A minibinder against a ferritin-like diiron domain-containing protein

This site on a ferritin-like diiron domain-containing protein asks a binder to handle two kinds of chemistry. Flexible, positively charged lysines share the surface with threonines, a phenylalanine, and loops bearing valine and proline. A binder has to cover the nonpolar groups while leaving the polar ones with a partner or with access to water.

Target sequence: MSEQKTLQHLMDAFAGESQANRKYLAYAKKAEKEGKLNAAKLFQAAADAETLHAHRELELAGKVGSTVDNLKDGIAGETYEFESMYPDFIKVAEAEGNKAAVTTFTFAMKAEEVHAKLYKEALENLDSTEEVFYYLCPVCGNIEKYIPEKCSICNVPGDKFIKY

Starting binder, 70 residues: QKNMTEEELLLYIEGSAGLLYYEYDEDEKTADEVFEGLEELRREFEEDENKDAVDQIIDYYREKVEEDEQ

Backbone model:
């Protein structure tokens, strides 16, 4: 009973600290552009502190399992996002006439579908010794296993992709 | 003649404008170079029936860069 409450609190804290992490990184970037360098350093340090807390909380909650478990979790999360969450968000953004939000959500939705497929493939080939590289489109988040001529989602030239 | 759907066009615009912003954010382009690229993109579709939607996306990125330059 009390252990179940603590597990919920760990996940709530993980969620809040994960949001704070991304916010502080954005704030650090804005502060740097404004020449507020001390604030930029503080935001960056605070963002790194949130990462430390979030990872510990996630691990204590038992949510970092085997690579098999983590790939299955990634597939489930990505699939929910592209099948249910983003389609609903796009529908509302369209009704509101917010075209930038429609395209932003559409990029994310299409990228999440690709991520789910890649996670499934990685799971099927987990024990393979053949080296694989991944190439990230820095504009929409698409991932390819080769450098394409152009991004299949957003048409950005392949020479902009980031190798992993 | 025009085979691109509105969705296909707007994803292309978002990709093109997003790349200009990414290059600005990576210090590969100046604000002036981004503004020029955004206006060139706007002119390319000035006669398009979806011009207002194209402008909405372009204006978003222009405003982001302008705000950052203040």
């Amino acid at each position: 009973m009390s252990e179940q409450k603590t597990l919920q609190h760990l996940m709530d804290a993980f969620a809040g600290e994960s949001q704070a992490n991304r916010k502080y990184l954005a704030y650090a970037k804005k502060a740097e552009k404004e020449g507020k360098l001390n604030a930029a350093k503080l935001f960056q340090a605070a963002a790194d502190a949130e990462t430390l807390h979030a990872h510990r909380e996630l691990e204590l909650a038992g949510k970092v399992g085997s690579t098999v478990d983590n790939l299955k979790d990634g597939i489930a999360g990505e699939t929910y996002e592209f099948e249910s969450m983003y389609p609903d968000f796009i529908k509302v953004a369209e009704a509101e006439g917010n075209k930038a939000a429609v395209t932003t959500f559409t990029f994310a939705m299409k990228a999440e579908e690709v991520h789910a497929k890649l996670y499934k493939e990685a799971l099927e080939n987990l024990d393979s010794t053949e080296e694989v590289f991944y190439y990230l489109c820095p504009v929409c988040g698409n991932i390819e296993k080769y450098i394409p001529e152009k991004c299949s989602i957003c048409n950005v030239p392949g020479d902009k992709f980031i190798k992993y | 003649q025009k085979n691109m759907t509105e969705e296909e066009l707007l994803l292309y615009i978002e990709g093109s404008a997003g790349l200009l912003y990414y290059e600005y954010d990576e210090d590969e382009k100046t604000a002036d170079e981004v503004f020029e690229g955004l206006e060139e993109l706007r002119r390319e579709f000035e006669e398009d029936e979806n011009k207002d939607a194209v402008d909405q996306i372009i204006d978003y990125y222009r405003e982001k860069v302008e705000e950052d330059e203040q």

In the starting model, the binder's first helix lays Leu11 and Glu14 against target Thr103 and Phe107, while binder Tyr12, Leu19 and Tyr22 meet the target's loops. The third helix brings binder Ala53, Gln56 and Ile57 to target Lys99, and acidic binder side chains pair with several target lysines.

All structures and binding outcomes here are predicted by computation, and none is measured. Each variant is made from and compared with the incumbent, the best design so far.

1. Tyr22Ile + Ala53Gln + Asp68Ala is predicted to be damaging. Binder Ile22 keeps the contact with target Pro138 and adds Val139, and binder Gln53 gains a hydrogen bond to target Lys99. However, binder Ala68 gives up the salt bridge to target Lys30, and binder Gln56 loses its hydrogen bonds to the target backbone. The losses may outweigh the gains, though no single edit can be blamed.

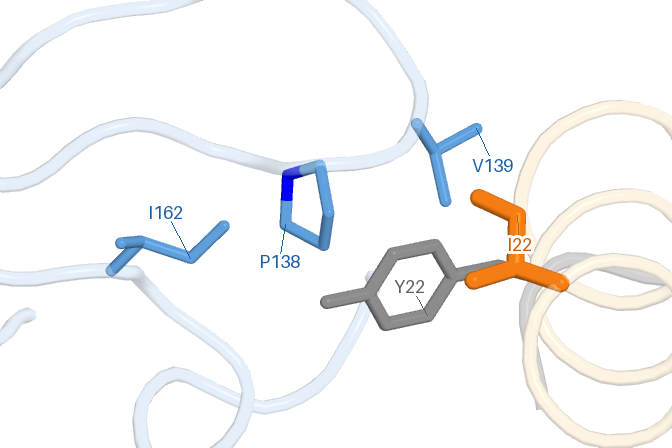
Tyr22Ile beside target Pro138, Val139 and Ile162, with the old side chain in gray, the new one in orange and target residues in blue. Here and below, any dashes link polar atoms that lie close in one sampled model; the text follows the consensus of the predictions, so the two can differ.

2. Glu67Arg leaves the prediction essentially unchanged and is not kept. The glutamate, near the end of the binder's third helix, only grazes target Lys30, whereas the arginine hydrogen-bonds to that lysine through its backbone. Such a bond needs no particular side chain, which may be why the charge reversal matters so little.

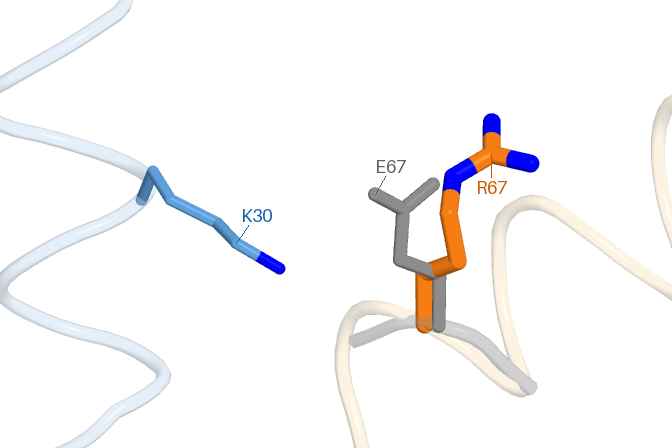
Glu67Arg next to target Lys30.

3. With Glu6Tyr + Leu19Ile + Ala53Trp, the modelled interface deteriorates sharply. In the incumbent, binder Glu6 and Ala53 engage target Lys99, by a salt bridge and by packing respectively, while binder Leu19 rests on target Val139, Val156 and Lys160. The variant cannot be placed reliably on the target. Lost charge pairing, altered branching and added bulk are all possible causes.

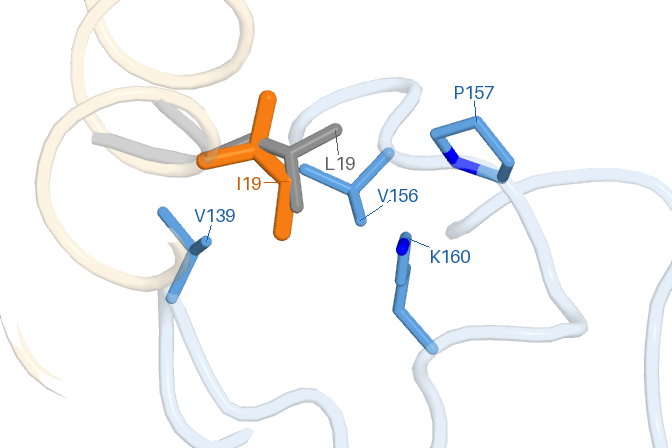
Leu19Ile among target Val139, Val156, Pro157 and Lys160.

4. Glu14Ser is predicted to be advantageous, and this variant becomes the incumbent. Like the glutamate, the serine on the binder's first helix hydrogen-bonds to target Thr103 and sits against Thr103 and Phe107. It plausibly does the same job without pressing a long, charged side chain against an uncharged surface. Elsewhere, binder Asp27 replaces Asp25 as the partner of target Lys33, and binder Glu28 loses its salt bridge to target Lys160.

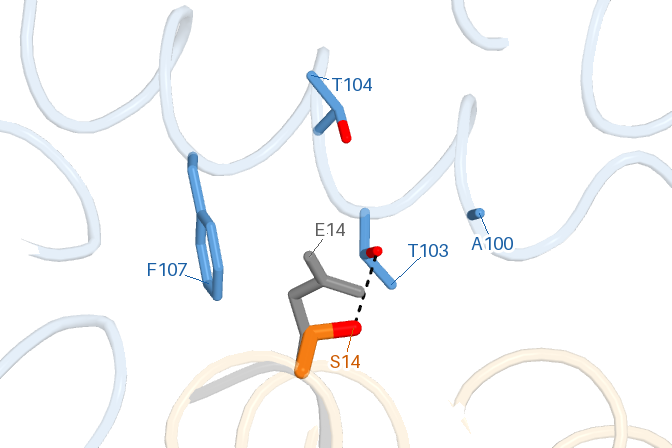
Glu14Ser with target Ala100, Thr103, Thr104 and Phe107.

5. Lys2Asn makes no appreciable difference in the model, and the incumbent stays. The position lies in the binder's opening loop, where neither lysine nor asparagine holds a lasting contact with the target.

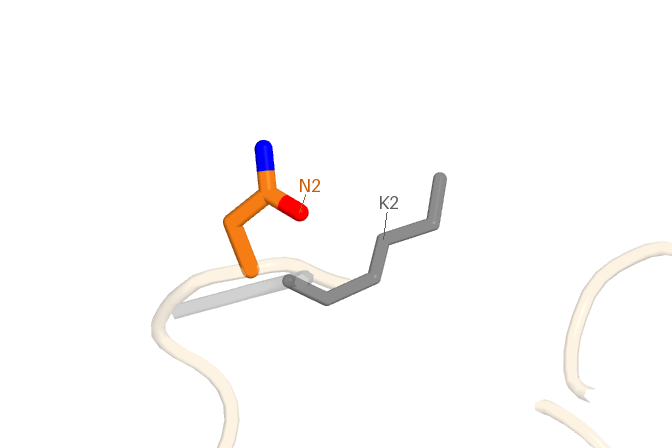
Lys2Asn, with no target residue near enough to draw.

6. Gly15Ile + Tyr24Asp + Tyr60Met is far less likely to bind, by the model, and yields no dependable bound structure. Binder Gly15 lies just within reach of target Phe107, Val139, Cys154 and Val156, so an isoleucine there may hold the first helix off the surface. The other edits could also contribute, since binder Tyr24 makes a backbone hydrogen bond to target Lys33 and binder Tyr60 covers target Ala100.

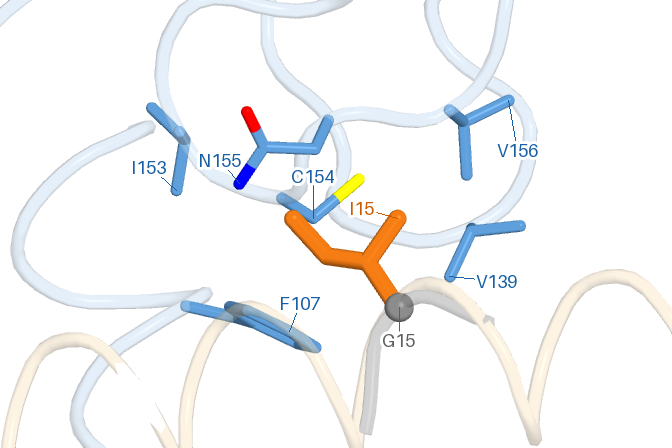
Gly15Ile, laid onto the earlier design's pose, near target Phe107, Val139, Cys154 and Val156.

7. Leu19His + Gln56Arg + Asp68Glu is predicted to be severely damaging. Histidine puts a polar ring where binder Leu19 meets target Val139 and Val156. Arginine replaces binder Gln56, which hydrogen-bonds to the backbone of target Gly97 and Lys99, and glutamate lengthens the acid paired with target Lys30. The first two look chemically more disruptive, but without a trustworthy model of the complex this remains an inference.

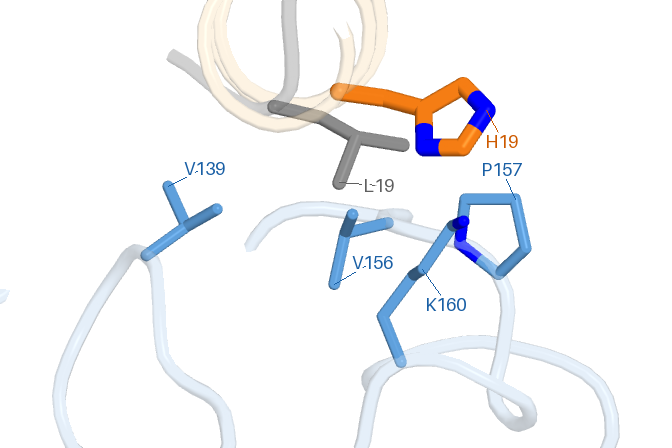
Leu19His with target Val139, Val156, Pro157 and Lys160.

8. Ala53Gly is predicted to be tolerated, without displacing the incumbent. Alanine on the binder's third helix leans against target Lys99, while glycine hardly reaches it. The methyl group's contact therefore appears to contribute little.

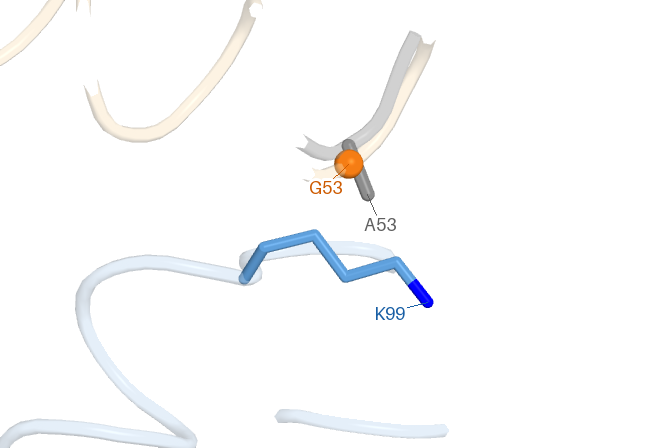
Ala53Gly beside target Lys99.

9. After Tyr22Trp, the modelled interface is about as good as before, and tyrosine stays. Either ring lies against target Pro138, a common pairing for aromatic side chains, and the larger one finds no additional partner. Meanwhile, target Lys33 loses its salt bridge with binder Asp27 and gains contact with binder Asp68.

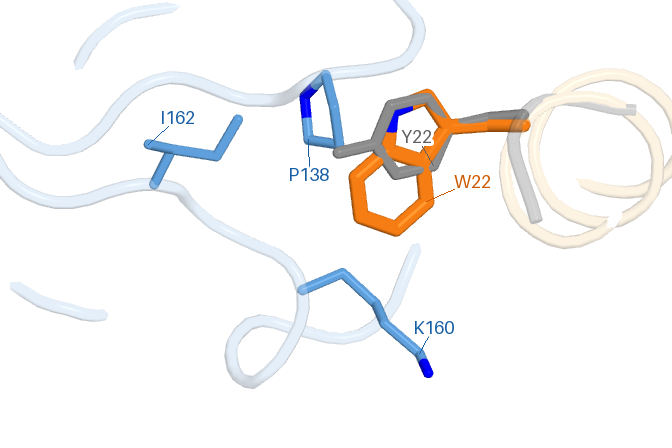
Tyr22Trp near target Pro138, Lys160 and Ile162.

10. Ser14Gln + Arg62Tyr + Asp68Ala makes binding much less likely, by the model. Binder Gln14 keeps the serine's contacts and even adds a hydrogen bond to target Thr104, while binder position 62 stays out of contact. Binder Ala68 forfeits the salt bridge to target Lys30, and binder Leu11 leaves target Lys110. Renewed bulk at position 14 may be costly, but the contacts do not fully explain so large a decline.

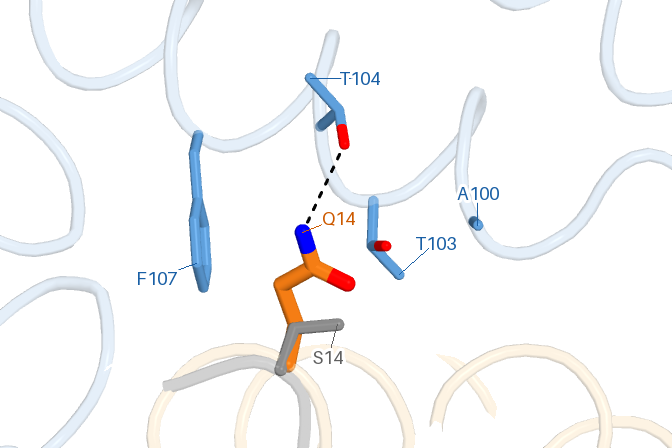
Ser14Gln with target Ala100, Thr103, Thr104 and Phe107.

11. Ser14Gly + Ser16Ala + Glu67Lys is predicted to be tolerated and is not carried forward. Binder Gly14 loses the hydrogen bond to target Thr103 and only skims the surface. Binder position 16 remains without a partner, and position 67 retains the backbone bond to target Lys30 that it has in the incumbent. Smallness may matter more at position 14 than the hydroxyl, although a new contact between binder Leu10 and target Lys99 could be compensating.

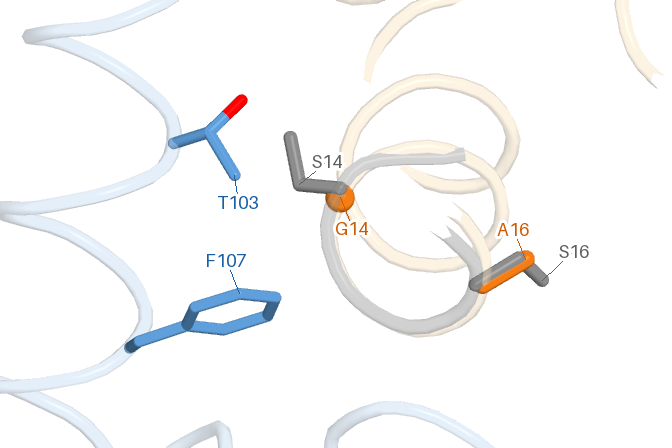
Ser14Gly and Ser16Ala, shown with target Thr103 and Phe107.

12. With Glu7Leu + Ile57Arg + Glu67Leu, the modelled interface deteriorates greatly. Binder Ile57 rests on target Lys99, whereas the arginine lies against target Ala100 and hydrogen-bonds to Thr103. Binder Ser14 loses its own hold on that threonine, suggesting that the arginine intrudes on the first helix's place. Contacts at binder positions 7 and 67 change little, though those edits cannot be cleared.

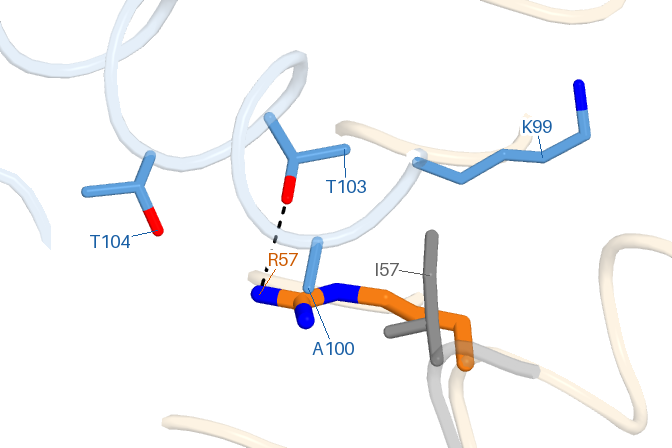
Ile57Arg among target Lys99, Ala100, Thr103 and Thr104.

13. Ile57Trp is predicted to be highly damaging on its own. The indole trades the isoleucine's contact with target Lys99 for Ala100 and Thr103, and binder Leu11 and Ser14 both lose that threonine. New contacts with target Thr106 and Lys33 do not make up for it. Since arginine and tryptophan disturb the same spot despite their different chemistry, excess size is the likely problem.

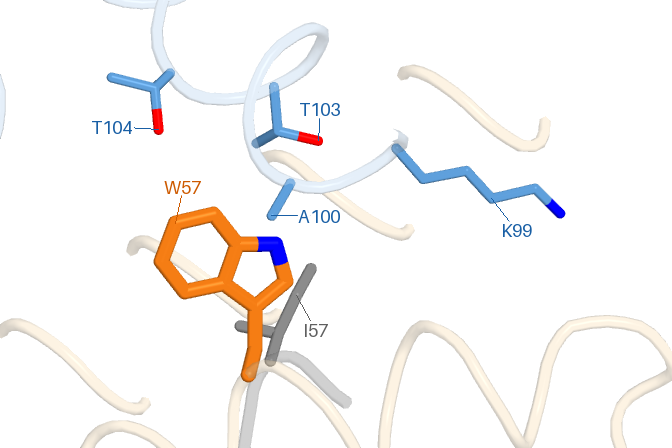
Ile57Trp with target Lys99, Ala100, Thr103 and Thr104.

14. Leu10Thr leaves the design less likely to bind, by the model. Leucine brushes target Lys99 and Thr103, and threonine brushes only the latter, a difference too small to explain the result. Threonine's lower helix propensity and smaller nonpolar surface may instead unsettle the binder's first helix.

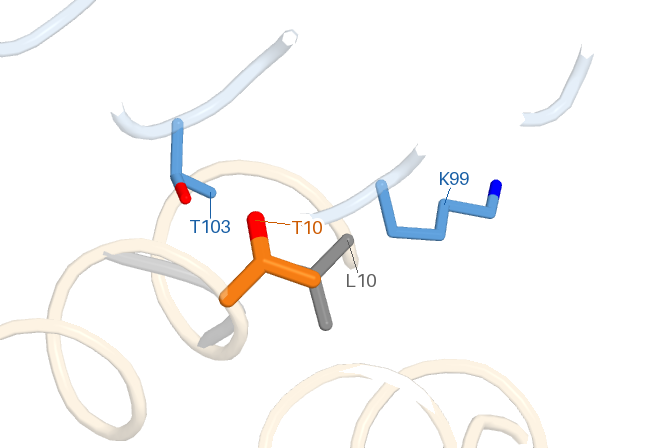
Leu10Thr near target Lys99 and Thr103.

15. Ala53Leu is predicted to be damaging. Leucine still meets target Lys99, but binder Gln56 loses its hydrogen bond to the backbone of target Gly97, and binder Leu11 comes away from target Thr103. Given that glycine is tolerated here, the larger side chain probably pushes neighbouring contacts out of position.

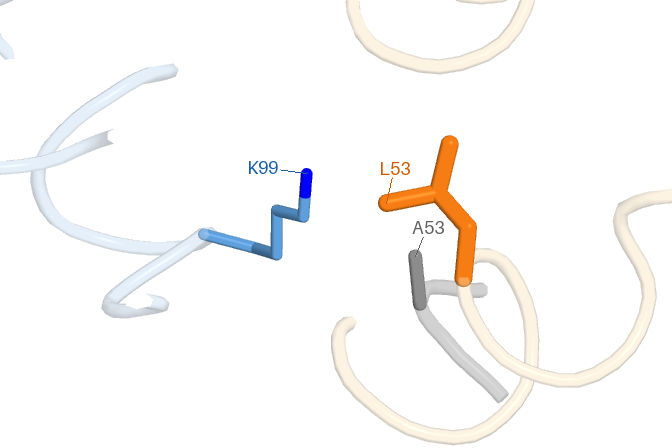
Ala53Leu beside target Lys99.

16. Leu10Tyr + Leu19Phe + Asp25Lys causes a steep deterioration of the modelled interface, leaving the binder's placement uncertain. Aromatic rings replace binder Leu10, near target Thr103, and binder Leu19, against the target's valines. The acid of binder Asp25, which pairs with target Lys29, becomes a positive charge. Crowding and repulsion are both plausible and cannot be separated here.

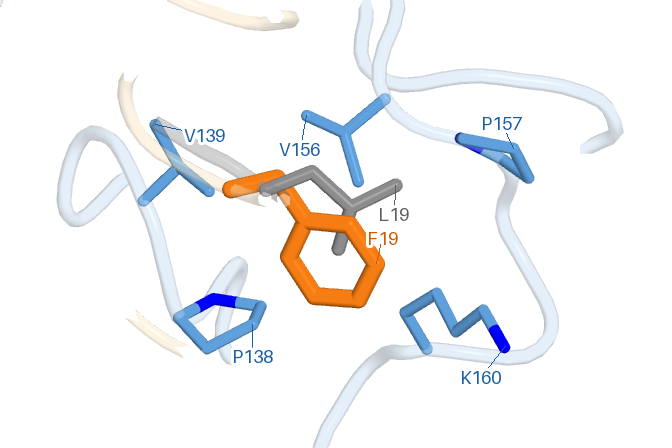
Leu19Phe among target Pro138, Val139, Val156, Pro157 and Lys160.

17. Ser14Ile is far less likely to bind, by the model, and no credible complex emerges. The edit removes the hydroxyl that can bond to target Thr103 and adds bulk beside target Phe107. Glycine also lacks a hydroxyl, and flexible glutamate still permits a modelled complex, so isoleucine's branching close to the backbone is the more probable cause.

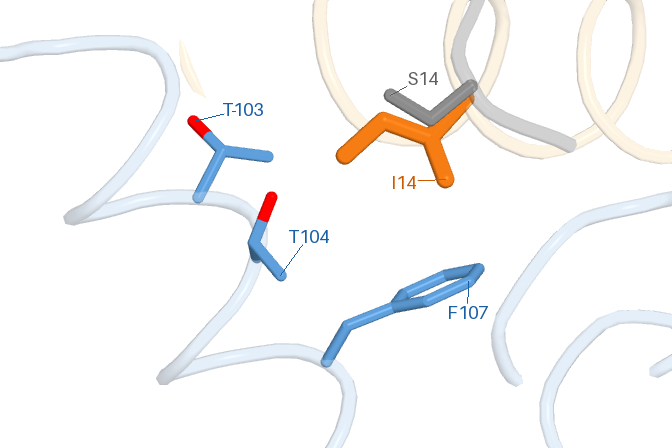
Ser14Ile with target Thr103, Thr104 and Phe107.

18. With Lys64Leu + Glu67Arg + Asp68Gln, the modelled interface improves, and all three edits pass into the incumbent. Binder position 64 has no stable target contact before or after. The backbone hydrogen bond to target Lys30 now comes from binder Gln68 instead of position 67, and the aspartate's salt bridge disappears, as does the contact of binder Leu11 with target Lys110. These changes do not account for the gain. Leucine, arginine and glutamine all suit helices and may steady the end of the third helix, but the credit belongs to the set.

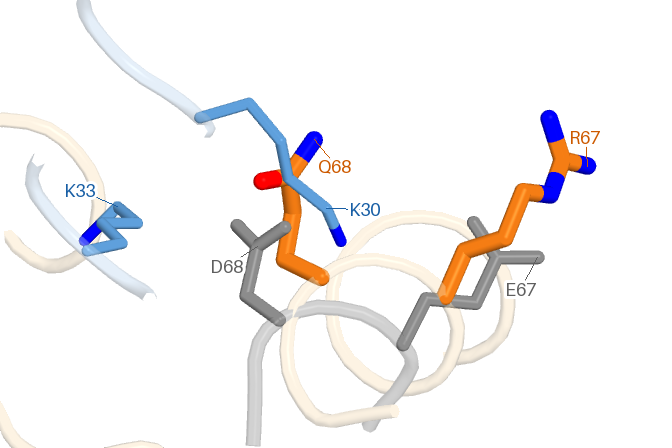
Asp68Gln and Glu67Arg near target Lys30 and Lys33.

19. Glu26Gln is predicted to be tolerated, and the incumbent is retained. The glutamate on the binder's first helix forms a salt bridge with target Lys29, which the neutral amide scarcely contacts. Binder Tyr24 also loses its backbone bond to target Lys33. The acid may be dispensable because binder Asp25 already pairs with target Lys29.

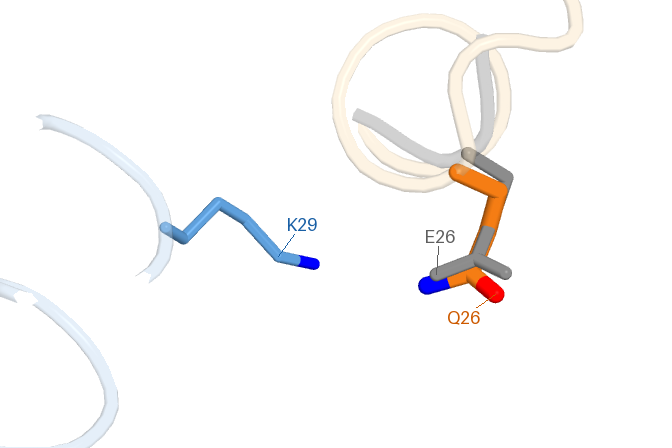
Glu26Gln next to target Lys29.

The best design overall is variant 18, which carries Glu14Ser + Lys64Leu + Glu67Arg + Asp68Gln. By the model it is far more likely to bind than the starting design, and its interface is predicted with confidence.

Final binder: QKNMTEEELLLYISGSAGLLYYEYDEDEKTADEVFEGLEELRREFEEDENKDAVDQIIDYYRELVERQEQ

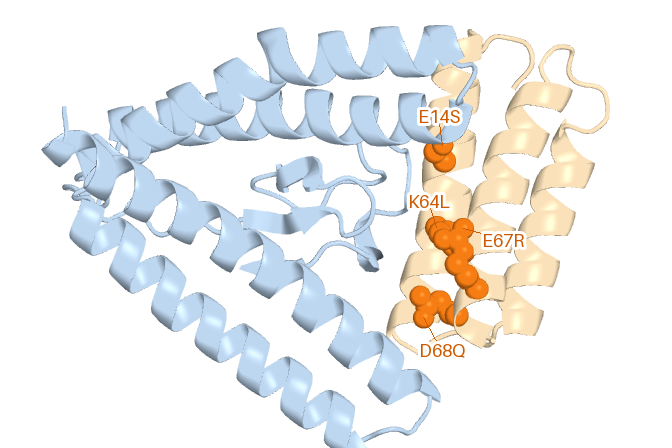
The whole final complex, with the target in pale blue, the binder in pale orange and side chains that differ from the start as orange spheres.

The predictions favor a first helix that lies close against target Thr103 and Phe107, with binder Leu11 supplying nonpolar packing and a small residue, preferably serine, at position 14. They also support keeping binder Leu10, Gly15 and Leu19, the last against target Val139 and Val156, although the evidence for positions 15 and 19 comes only from combined edits. At binder position 22, either tyrosine or tryptophan serves to cover target Pro138.

On the binder's third helix, the predictions favor alanine or glycine at 53, isoleucine at 57, and Gln56 within reach of the backbone of target Gly97 and Lys99, with binder Leu64, Arg67 and Gln68 taken together. Binder Glu6, Glu23, Asp25 and Asp27 provide acidic partners for target Lys99, Lys160, Lys29 and Lys33 respectively, though some salt bridges can be lost without a predicted penalty. The main things to avoid are branched bulk at binder position 14 and larger side chains at 53 or 57, where a new contact can come at the cost of the first helix's fit against target Thr103.